User: The target is phosphoglycerate mutase from the Parcubacteria group: MKLIVIRHGETDLNKENRLQGSEGVNLPLNAAGQTMVEQLSKDLLISPEVIYASPLVRTQETAQILNKRFQVPIVTVPEIRERNFGTLSDKPRCEVDQQIILDDLEGHYDYRPYGGESVEEVTKRVREFVESLKTKKESSVMLVTHRGVIRILYDLYPNNVIGANIVPASKHIFEF

The starting antibody Fv, numbered sequentially along each chain: VH: DVQLQESGPSLVKPSQTLSLTCSVTGDSAYIEAVSWIRKFPGNRLEYMGFVIEEDLDVYNPSLKSRISITRDTSKNQYYLDLNSVTTEDTATYYCANNPGAYWGQGTLVTVSA VL: DIVLTQSPATLSVTPGNSVSLSCRASQSEKIRIHWYQQKSHESPRLLIKYNDKLASGIPSRFSGSGSGTDFTLSINSVETEDFGMYFCQQRVGAERTFGGGTKLEIK

A model of the two together, with the target as the first chain:
């Protein structure tokens, strides 16, 4: 099975360097983000048999734009939603304790004191979903998701896959 | 594979600015930020800093008044500027990814009159 | 602010034997230790992340452990390719201090 993983296009929270998780303001793609995803659609060489998308507006819009070309089912998957920052949601990164930001960049976070999620909790839900896909017989599937989930996928499946920068509208390939 | 490579002058005079470039090449790799580290004569390592966005800098406090780290994502290049150098800034300078799995080969910079 | 003291400064070992390298932190609160190897004329190589997590591609004879202020890098059955310098680094704050290093050399 080939897993095509897409980070959603740009939103204004990305542009403003704010923490954008599963909670807080649920923004659509901005104009640049829509353009990035349209360009990605033209550049994709592989057609998925199904698109699994995080429930957030930015991922749903990204999936809809890509699916203009592929015309496959889009299935909403809560397990691949972004990490929950709790009460730190929507804050500018510069207003958050620098050590929290540094640890998060290295995949070492626990937002439970803020009402959010730990990295272990996010890893569990992401692993469970991806492992469930391995029992399916599709040869090619697409995930439309977030930076935090893609970091976890690289941590869970490090062999043979070293992805590019996880920028808006980036593509990451995993094979099983 | 990802490769990091430092480039710049090997000799800089005191009071000048040391400017180095880290170039990132190779296959797809997860590199969200590049750090600068230096190794002094005598095997002492010092973490210098990195930048993740234009408005969020992480600099070693001992260097904060004279260091600037910037990036050009279109060229996949990262830059170190260290102002007002002295002979105590003589070191081998490395760039590395965060968390430190990939390092450049290092470049020796000598600060001498 | 956080000082890392590595001991011993030099450790002589016969290949095939096991060794432990010490890194002691001046403070105990939420210390996160990376371990690096640097051979002569080479760049540092990440061995251990966050006290005890083996970095990708590193042989399983390397392991990290520790709590509080005391952290250890262990090498089971040292091989000739393991000789060189070993550094610990704390990942707290912007200083991200390195220890002074331990030289592992052939006995």
């Amino acid at each position: 099975m080939k897993l095509i993983v897409i980070r959603h296009g740009e939103t204004d929270l990305n542009k403003e360097n704010r923490l954008q998780g599963s909670e807080g303001v649920n923004l659509p793609l901005n104009a640049a983000g829509q353009t990035m995803v349209e360009q990605l659609s033209k550049d994709l060489l592989i057609s998925p048999e199904v698109i699994y998308a995080s429930p957030l507006v930015r991922t749903q819009e990204t999936a809809q734009i890509l699916n203009k070309r592929f015309q496959v089912p889009i299935v909403t998957v809560p397990e691949i939603r972004e990490r929950n920052f709790g009460t730190l949601s929507d804050k500018p990164r510069c207003e958050v304790d620098q050590q929290i930001i540094l640890d998060d960049l290295e995949g070492h976070y626990d937002y439970r004191p803020y009402g959010g999620e730990s990295v272990e909790e996010v890893t569990k839900r992401v692993r469970e979903f991806v492992e469930s896909l391995k029992t399916k017989k599709e040869s090619s599937v697409m995930l439309v998701t977030h930076r935090g989930v893609i970091r976890i996928l690289y941590d869970l499946y490090p062999n043979n896959v070293i992805g590019a920068n996880i920028v808006p509208a980036s593509k990451h390939i995993f094979e099983f | 594979d990802v490769q990091l490579q430092e480039s710049g002058p090997s000799l800089v005079k005191p009071s000048q600015t040391l400017s180095l470039t880290c170039s990132v090449t190779g296959d797809s790799a997860y590199i969200e930020a590049v750090s600068w580290i230096r190794k002094f004569p005598g095997n002492r390592l010092e973490y210098m800093g990195f930048v993740i966005e234009e408005d969020l800098d992480v600099y070693n406090p001992s260097l904060k008044s004279r260091i600037s780290i910037t990036r050009d994502t279109s060229k996949n290049q990262y830059y170190l500027d260290l102002n007002s150098v002295t002979t105590e800034d003589t070191a081998t300078y490395y760039c590395a990814n965060n968390p430190g799995a990939y390092w450049g080969q290092g470049t020796l910079v000598t600060v001498s009159a | 602010d956080i000082v890392l003291t590595q001991s011993p400064a030099t450790l002589s070992v016969t290949p095939g034997n096991s060794v432990s390298l010490s890194c002691r932190a001046s403070q105990s609160e939420k210390i996160r230790i990376h371990w690096y190897q640097q051979k002569s004329h080479e760049s540092p190589r990440l061995l251990i992340k966050y006290n005890d997590k083996l970095a990708s591609g590193i042989p399983s004879r390397f392991s990290g452990s520790g709590s509080g202020t005391d952290f250890t890098l262990s090498i089971n059955s040292v091989e000739t390719e393991d000789f060189g310098m070993y550094f610990c680094q704390q990942r707290v704050g912007a200083e991200r201090t390195f220890g002074g290093g331990t030289k592992l050399e052939i006995k």

Every structure and binding effect here comes from computational prediction, not measurement.

What do heavy-chain A29I and E32D with light-chain G93P do to affinity?

Model: They are predicted to reduce it. Heavy-chain Glu32 in CDR-H1 forms salt bridges with the target's Arg147 and Arg151, while the shorter Asp keeps only the latter and rests against Leu105. Pro93 loses glycine's backbone hydrogen bond to target Gln99, and Ile29 remains peripheral. The starting design stays the current lead.

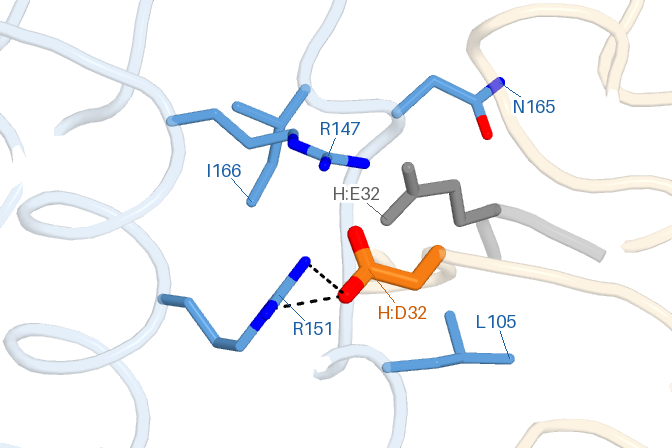
Heavy-chain E32D near target Arg147 and Arg151, with the old side chain gray, the new one orange and target residues blue. Only one of the repeated predictions is pictured each time, with dashes for its possible hydrogen bonds; the discussion ignores those that don't recur across predictions.

User: Tell me what heavy-chain E53D with light-chain R32Y and R96F does to affinity.

Model: It lowers predicted affinity. Three salt bridges to the target disappear: heavy-chain Glu53 to Arg93, light-chain Arg32 to Asp103, and light-chain Arg96 to Glu106. The new Tyr32 and Phe96 lie against target His108 and Leu102 respectively, apparently without compensating.

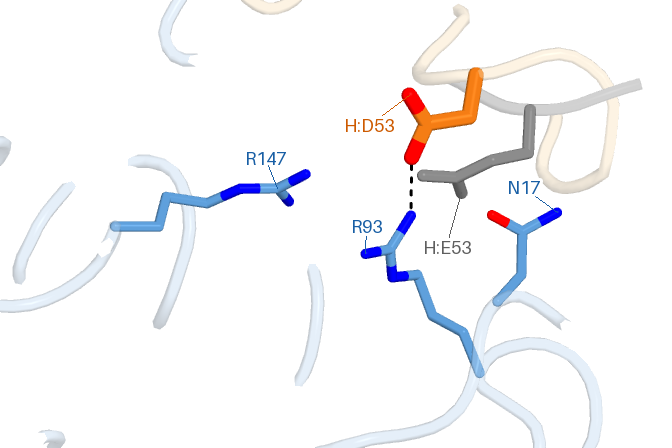
Heavy-chain E53D with target Asn17, Arg93 and Arg147.

User: Is a design with heavy-chain V58H and Y102V plus light-chain R91K and R96H likely to gain or lose affinity?

Model: It is expected to lose affinity. In CDR-L3, Lys91 preserves the salt bridge to target Glu106, but the shorter, mostly uncharged His96 does not. His58 also gives up valine's packing against target Gln98 and Leu102. These losses may outweigh Val102's new contact with target Ile162.

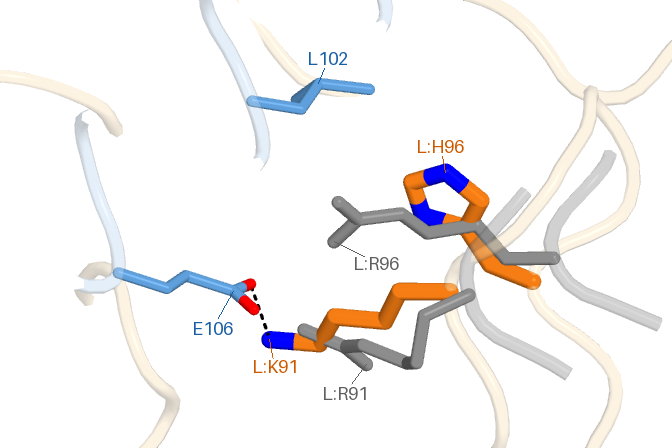
Light-chain R91K and R96H beside target Leu102 and Glu106.

User: Is heavy-chain G100S with light-chain R96P a gain-of-affinity combination?

Model: No, computed affinity falls. Heavy-chain position 100 makes no stable contact as either Gly or Ser, so the likelier cause is Pro96, which cannot pair with target Glu106. The antibody also shifts, losing contacts with target Gln99 and Asp103.

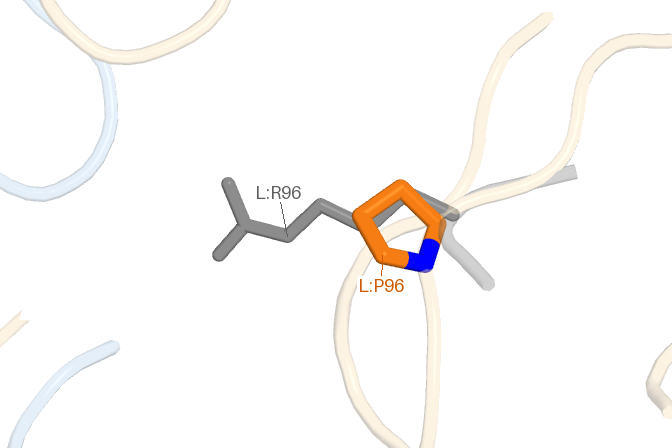
Light-chain R96P, with the old binder laid onto the new pose and no target residue close enough to draw.

User: How does a design with heavy-chain S28T and Y30V plus light-chain R32N and Y50I compare with the current lead?

Model: It falls short in predicted affinity. Heavy-chain Tyr30 hydrogen-bonds to target Arg151, and light-chain Tyr50 to Glu106, which neither Val nor Ile can do with its side chain. Asn32 trades the salt bridge to target Asp103 for a hydrogen bond to His108. Thr28 stays marginal, and the pose moves.

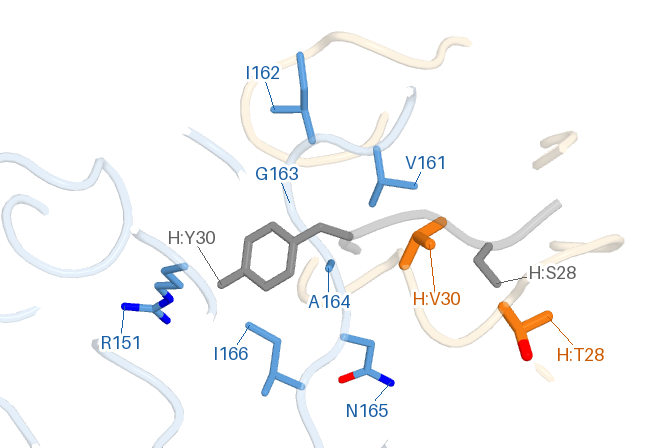
Heavy-chain Y30V and S28T near target Arg151 and the Val161 to Ile166 loop.

User: Does a design with heavy-chain N98G and light-chain V92I bind more tightly?

Model: No, modelled binding is weaker. Asn98 in CDR-H3 sits against target Glu106, and glycine has no side chain to fill that space. Light-chain position 92 only grazes target Gln99 either way, so the missing Asn is the more plausible cause.

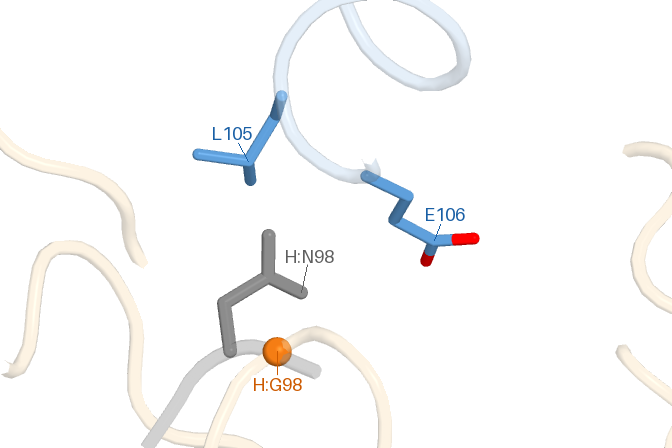
Heavy-chain N98G beside target Leu105 and Glu106.

User: What happens to affinity with heavy-chain D55Q and light-chain R32K, R91I and R96T?

Model: It is predicted to drop sharply, and the antibody cannot be placed reliably, so its new contacts are unknown. Asp55 previously hydrogen-bonded to target Asn17, and Arg32 paired with Asp103. Replacing both Arg91 and Arg96 with neutral residues removes both positive partners of target Glu106, a plausible reason for the drop.

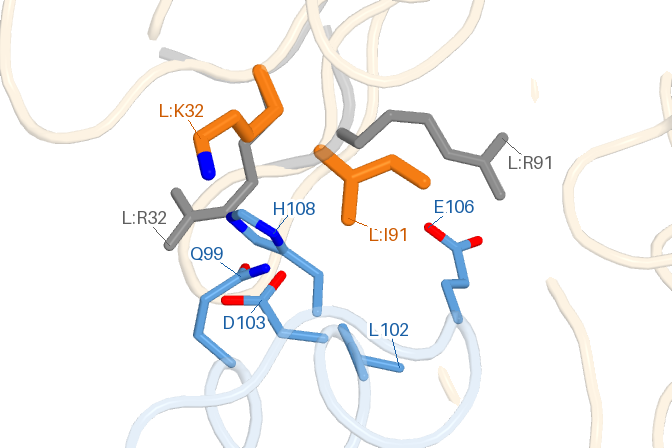
Light-chain R91I and R32K laid onto the earlier design's pose, near target Gln99, Asp103 and Glu106.

User: Tell me the effect of heavy-chain E54G, L56F and Y102L with light-chain G93V.

Model: They raise predicted affinity, and this design becomes the current lead. In CDR-H2, Leu56 packed only against target Arg93, whereas the broader Phe ring also covers Cys94, Gln98 and Ile101. Heavy-chain Leu102 adds packing against target Ile162 and Gly163. Gly54 and Val93 make only glancing contacts, with Val93 giving up the hydrogen bond to target Gln99. The added nonpolar contact may explain the gain, though the pose shifts and no mutation is isolated.

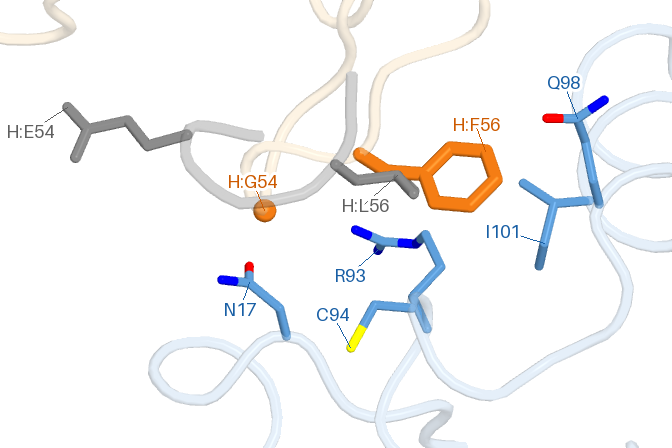
Heavy-chain L56F and E54G with target Arg93, Cys94, Gln98 and Ile101.

User: Are light-chain Y50L and R91F likely to gain or lose affinity?

Model: A large loss is expected. Both new side chains still touch target Glu106, but Tyr50's hydrogen bonds and Arg91's salt bridge to it are gone. Crowding a carboxylate with nonpolar groups is probably costly, even though light-chain His34 picks up a hydrogen bond to it.

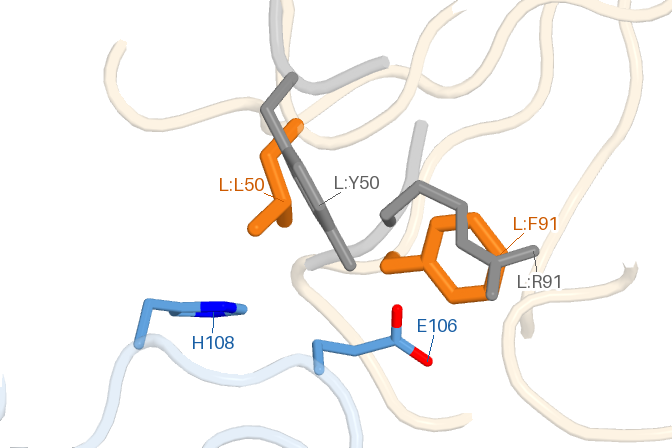
Light-chain Y50L and R91F beside target Glu106 and His108.

User: Do heavy-chain I31R and light-chain Y50G improve affinity?

Model: Yes, computed affinity improves, and both mutations join the current lead. Ile31 only brushed target Asn165, while Arg31 reaches Val167. Heavy-chain Asp27 and Glu32 gain hydrogen bonds to target Asn165 and the Ile166 backbone. Gly50 surrenders all of tyrosine's contacts, so those are dispensable here, and the gain may come from the resettled CDR-H1.

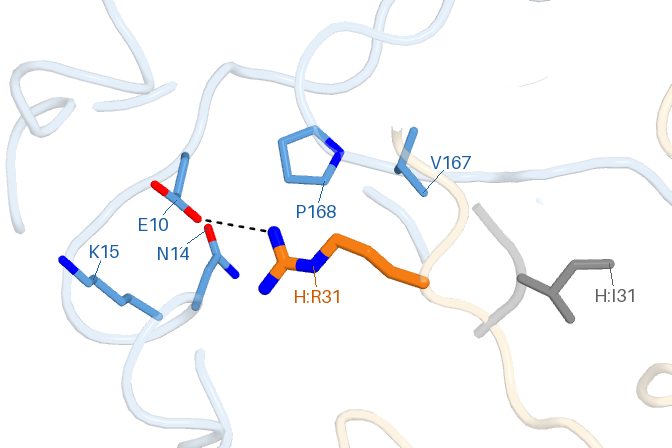
Heavy-chain I31R near target Val167 and Pro168, with the old binder laid onto the new pose.

User: How do heavy-chain D55S and L102I compare with the current lead?

Model: The design trails it in predicted affinity. Ser55 gains contact with target Arg93 while heavy-chain Ile52 loses it, and Ile102 touches target Gly163 as well as Ile162. These contacts do not explain the decline.

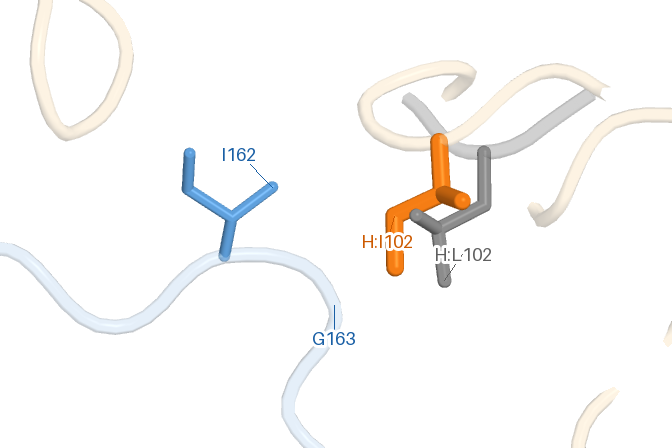
Heavy-chain L102I against target Ile162 and Gly163.

User: Do heavy-chain E32D, F56I and N97L with light-chain K49Y give tighter binding?

Model: No, modelled binding is much weaker. Ile56 retains only target Arg93 from the broad patch that Phe covered. Asp32 pairs with target Arg147 but loses the hydrogen bond to Ile166. Leu97 remains marginal, and Tyr49 loses lysine's faint contact with target Asp155. The reduced CDR-H2 packing probably contributes.

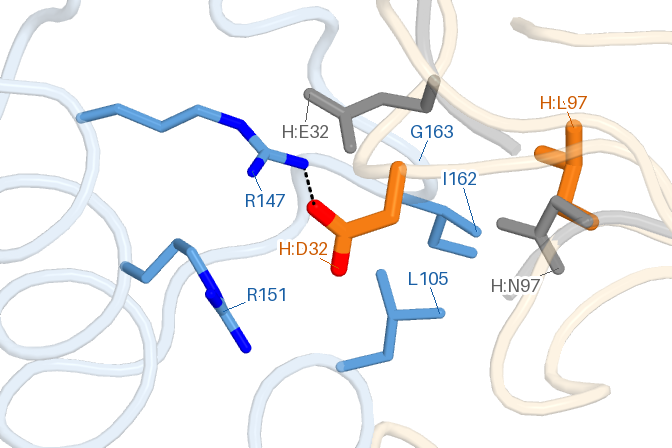
Heavy-chain E32D and N97L near target Arg147, Arg151 and Ile162, with the old binder laid onto the new pose.

User: What do heavy-chain F50R and light-chain S56Y do to affinity?

Model: They are predicted to reduce it. Phe50 lies against target Leu102 and Leu105, and Arg brings a charge to that nonpolar patch while making little contact. That mismatch may outweigh Tyr56 packing more fully than Ser against target Asn159, Asn160 and Ile162.

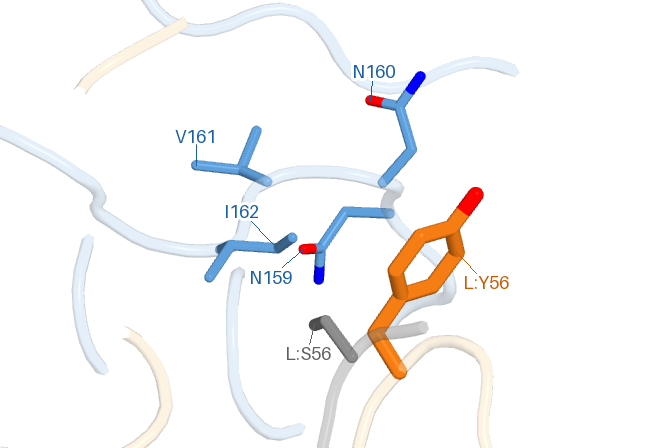
Light-chain S56Y beside the target's Asn159 to Ile162 loop.

User: Tell me how heavy-chain A29V, Y30E and V58L with light-chain R96P affect affinity.

Model: They lower predicted affinity greatly. Pro96 again removes a salt bridge to target Glu106. Val29 and Glu30 lose their predecessors' contacts with target Asn165, and Leu58 keeps target Leu102 but not Gln98. Every design so far that replaces Arg96 has fared worse, suggesting it matters, though it never changes alone.

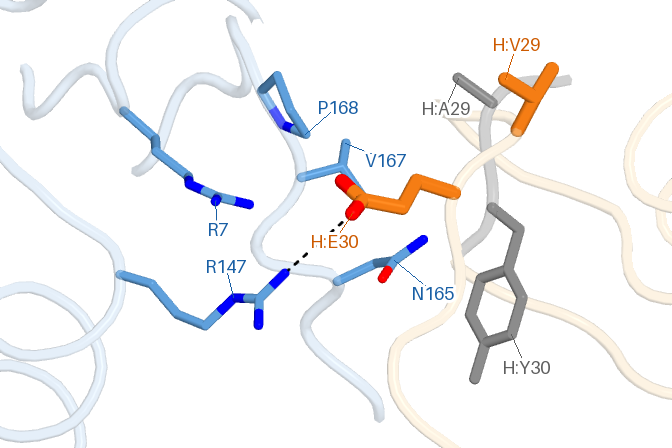
Heavy-chain Y30E and A29V near target Asn165, Val167 and Pro168.

User: Are heavy-chain F50L and D55S with light-chain R32Y likely to gain or lose affinity?

Model: A gain is expected, making this the current lead. Leu50 stays nonpolar but touches target Leu102 and Leu105 only lightly, and Ser55 skims target Arg93, Cys94 and Ile101. Tyr32 keeps contact with target His108 while dropping the Asp103 salt bridge. The benefit may be indirect, since heavy-chain Glu32 gains salt bridges to target Arg93 and Arg151. D55S and R32Y each appeared in a poorer design earlier, so context seems to matter.

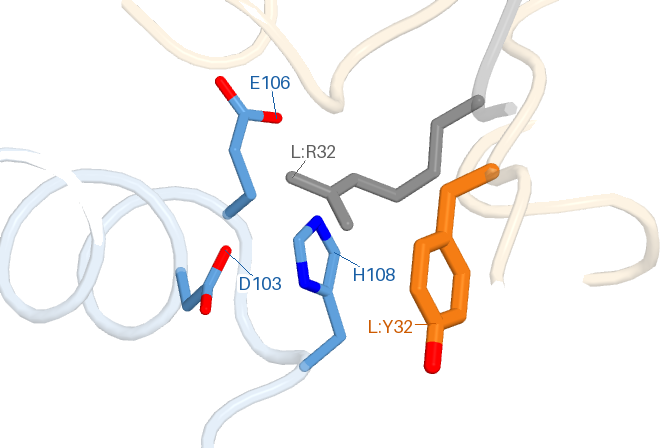
Light-chain R32Y with target Asp103, Glu106 and His108.

User: Do heavy-chain E32D and G54E with light-chain V92I improve affinity?

Model: No, computed affinity declines. Glu32 bridges target Arg93, Arg147 and Arg151, while Asp, one methylene shorter, pairs with none of them. Glu54 loses glycine's backbone hydrogen bond to target Cys94. Ile92 preserves the backbone bond to target Gln99, so the heavy-chain mutations are the likelier causes.

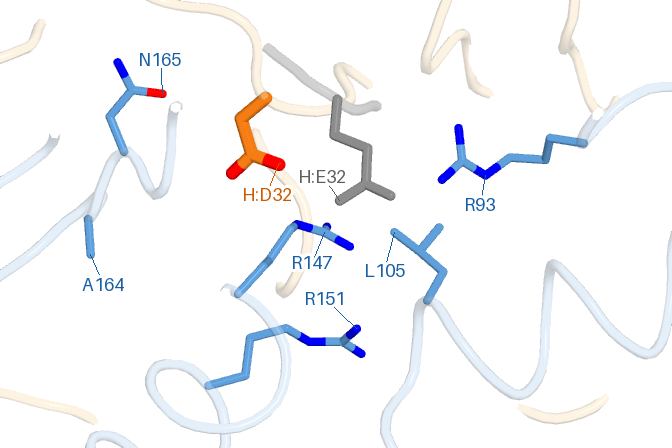
Heavy-chain E32D near target Arg93, Arg147 and Arg151.

User: Which design is best overall, and what does this target want from a binder?

Model: The best carries heavy-chain I31R, F50L, E54G, D55S, L56F and Y102L with light-chain R32Y, Y50G and G93V. Its predicted binding is far better than the starting design's, with a confidently modelled interface.

Its sequence is: VH: DVQLQESGPSLVKPSQTLSLTCSVTGDSAYREAVSWIRKFPGNRLEYMGLVIEGSFDVYNPSLKSRISITRDTSKNQYYLDLNSVTTEDTATYYCANNPGALWGQGTLVTVSA VL: DIVLTQSPATLSVTPGNSVSLSCRASQSEKIYIHWYQQKSHESPRLLIKGNDKLASGIPSRFSGSGSGTDFTLSINSVETEDFGMYFCQQRVVAERTFGGGTKLEIK

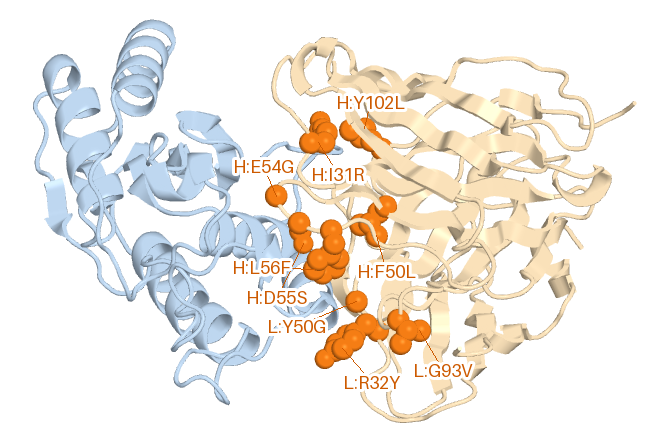
The whole final complex, with the target pale blue, the binder pale orange and side chains that differ from the start as orange spheres.

The predictions favor two charged anchors: light-chain Arg91 and Arg96 against target Glu106, and heavy-chain Glu32 among target Arg93, Arg147 and Arg151.

They also favor nonpolar cover for the target's helix from Gln98 to Leu105, supplied by heavy-chain Ile52, Val58 and an aromatic Phe56. Heavy-chain Gly54 lets the backbone meet target Cys94, and Asn98 hydrogen-bonds to the backbone of target Leu105. Along the target's Ile162 to Val167 loop, the preferred design uses heavy-chain Leu102 for packing and Asp27 and Arg31 for hydrogen bonds.

Since the mutations come in groups, individual preferences remain inferences. The predictions argue against shortening heavy-chain Glu32, removing the positive charge at light-chain 91 or 96, putting Arg at heavy-chain 50, or placing Leu or Ile at light-chain 50 beside target Glu106.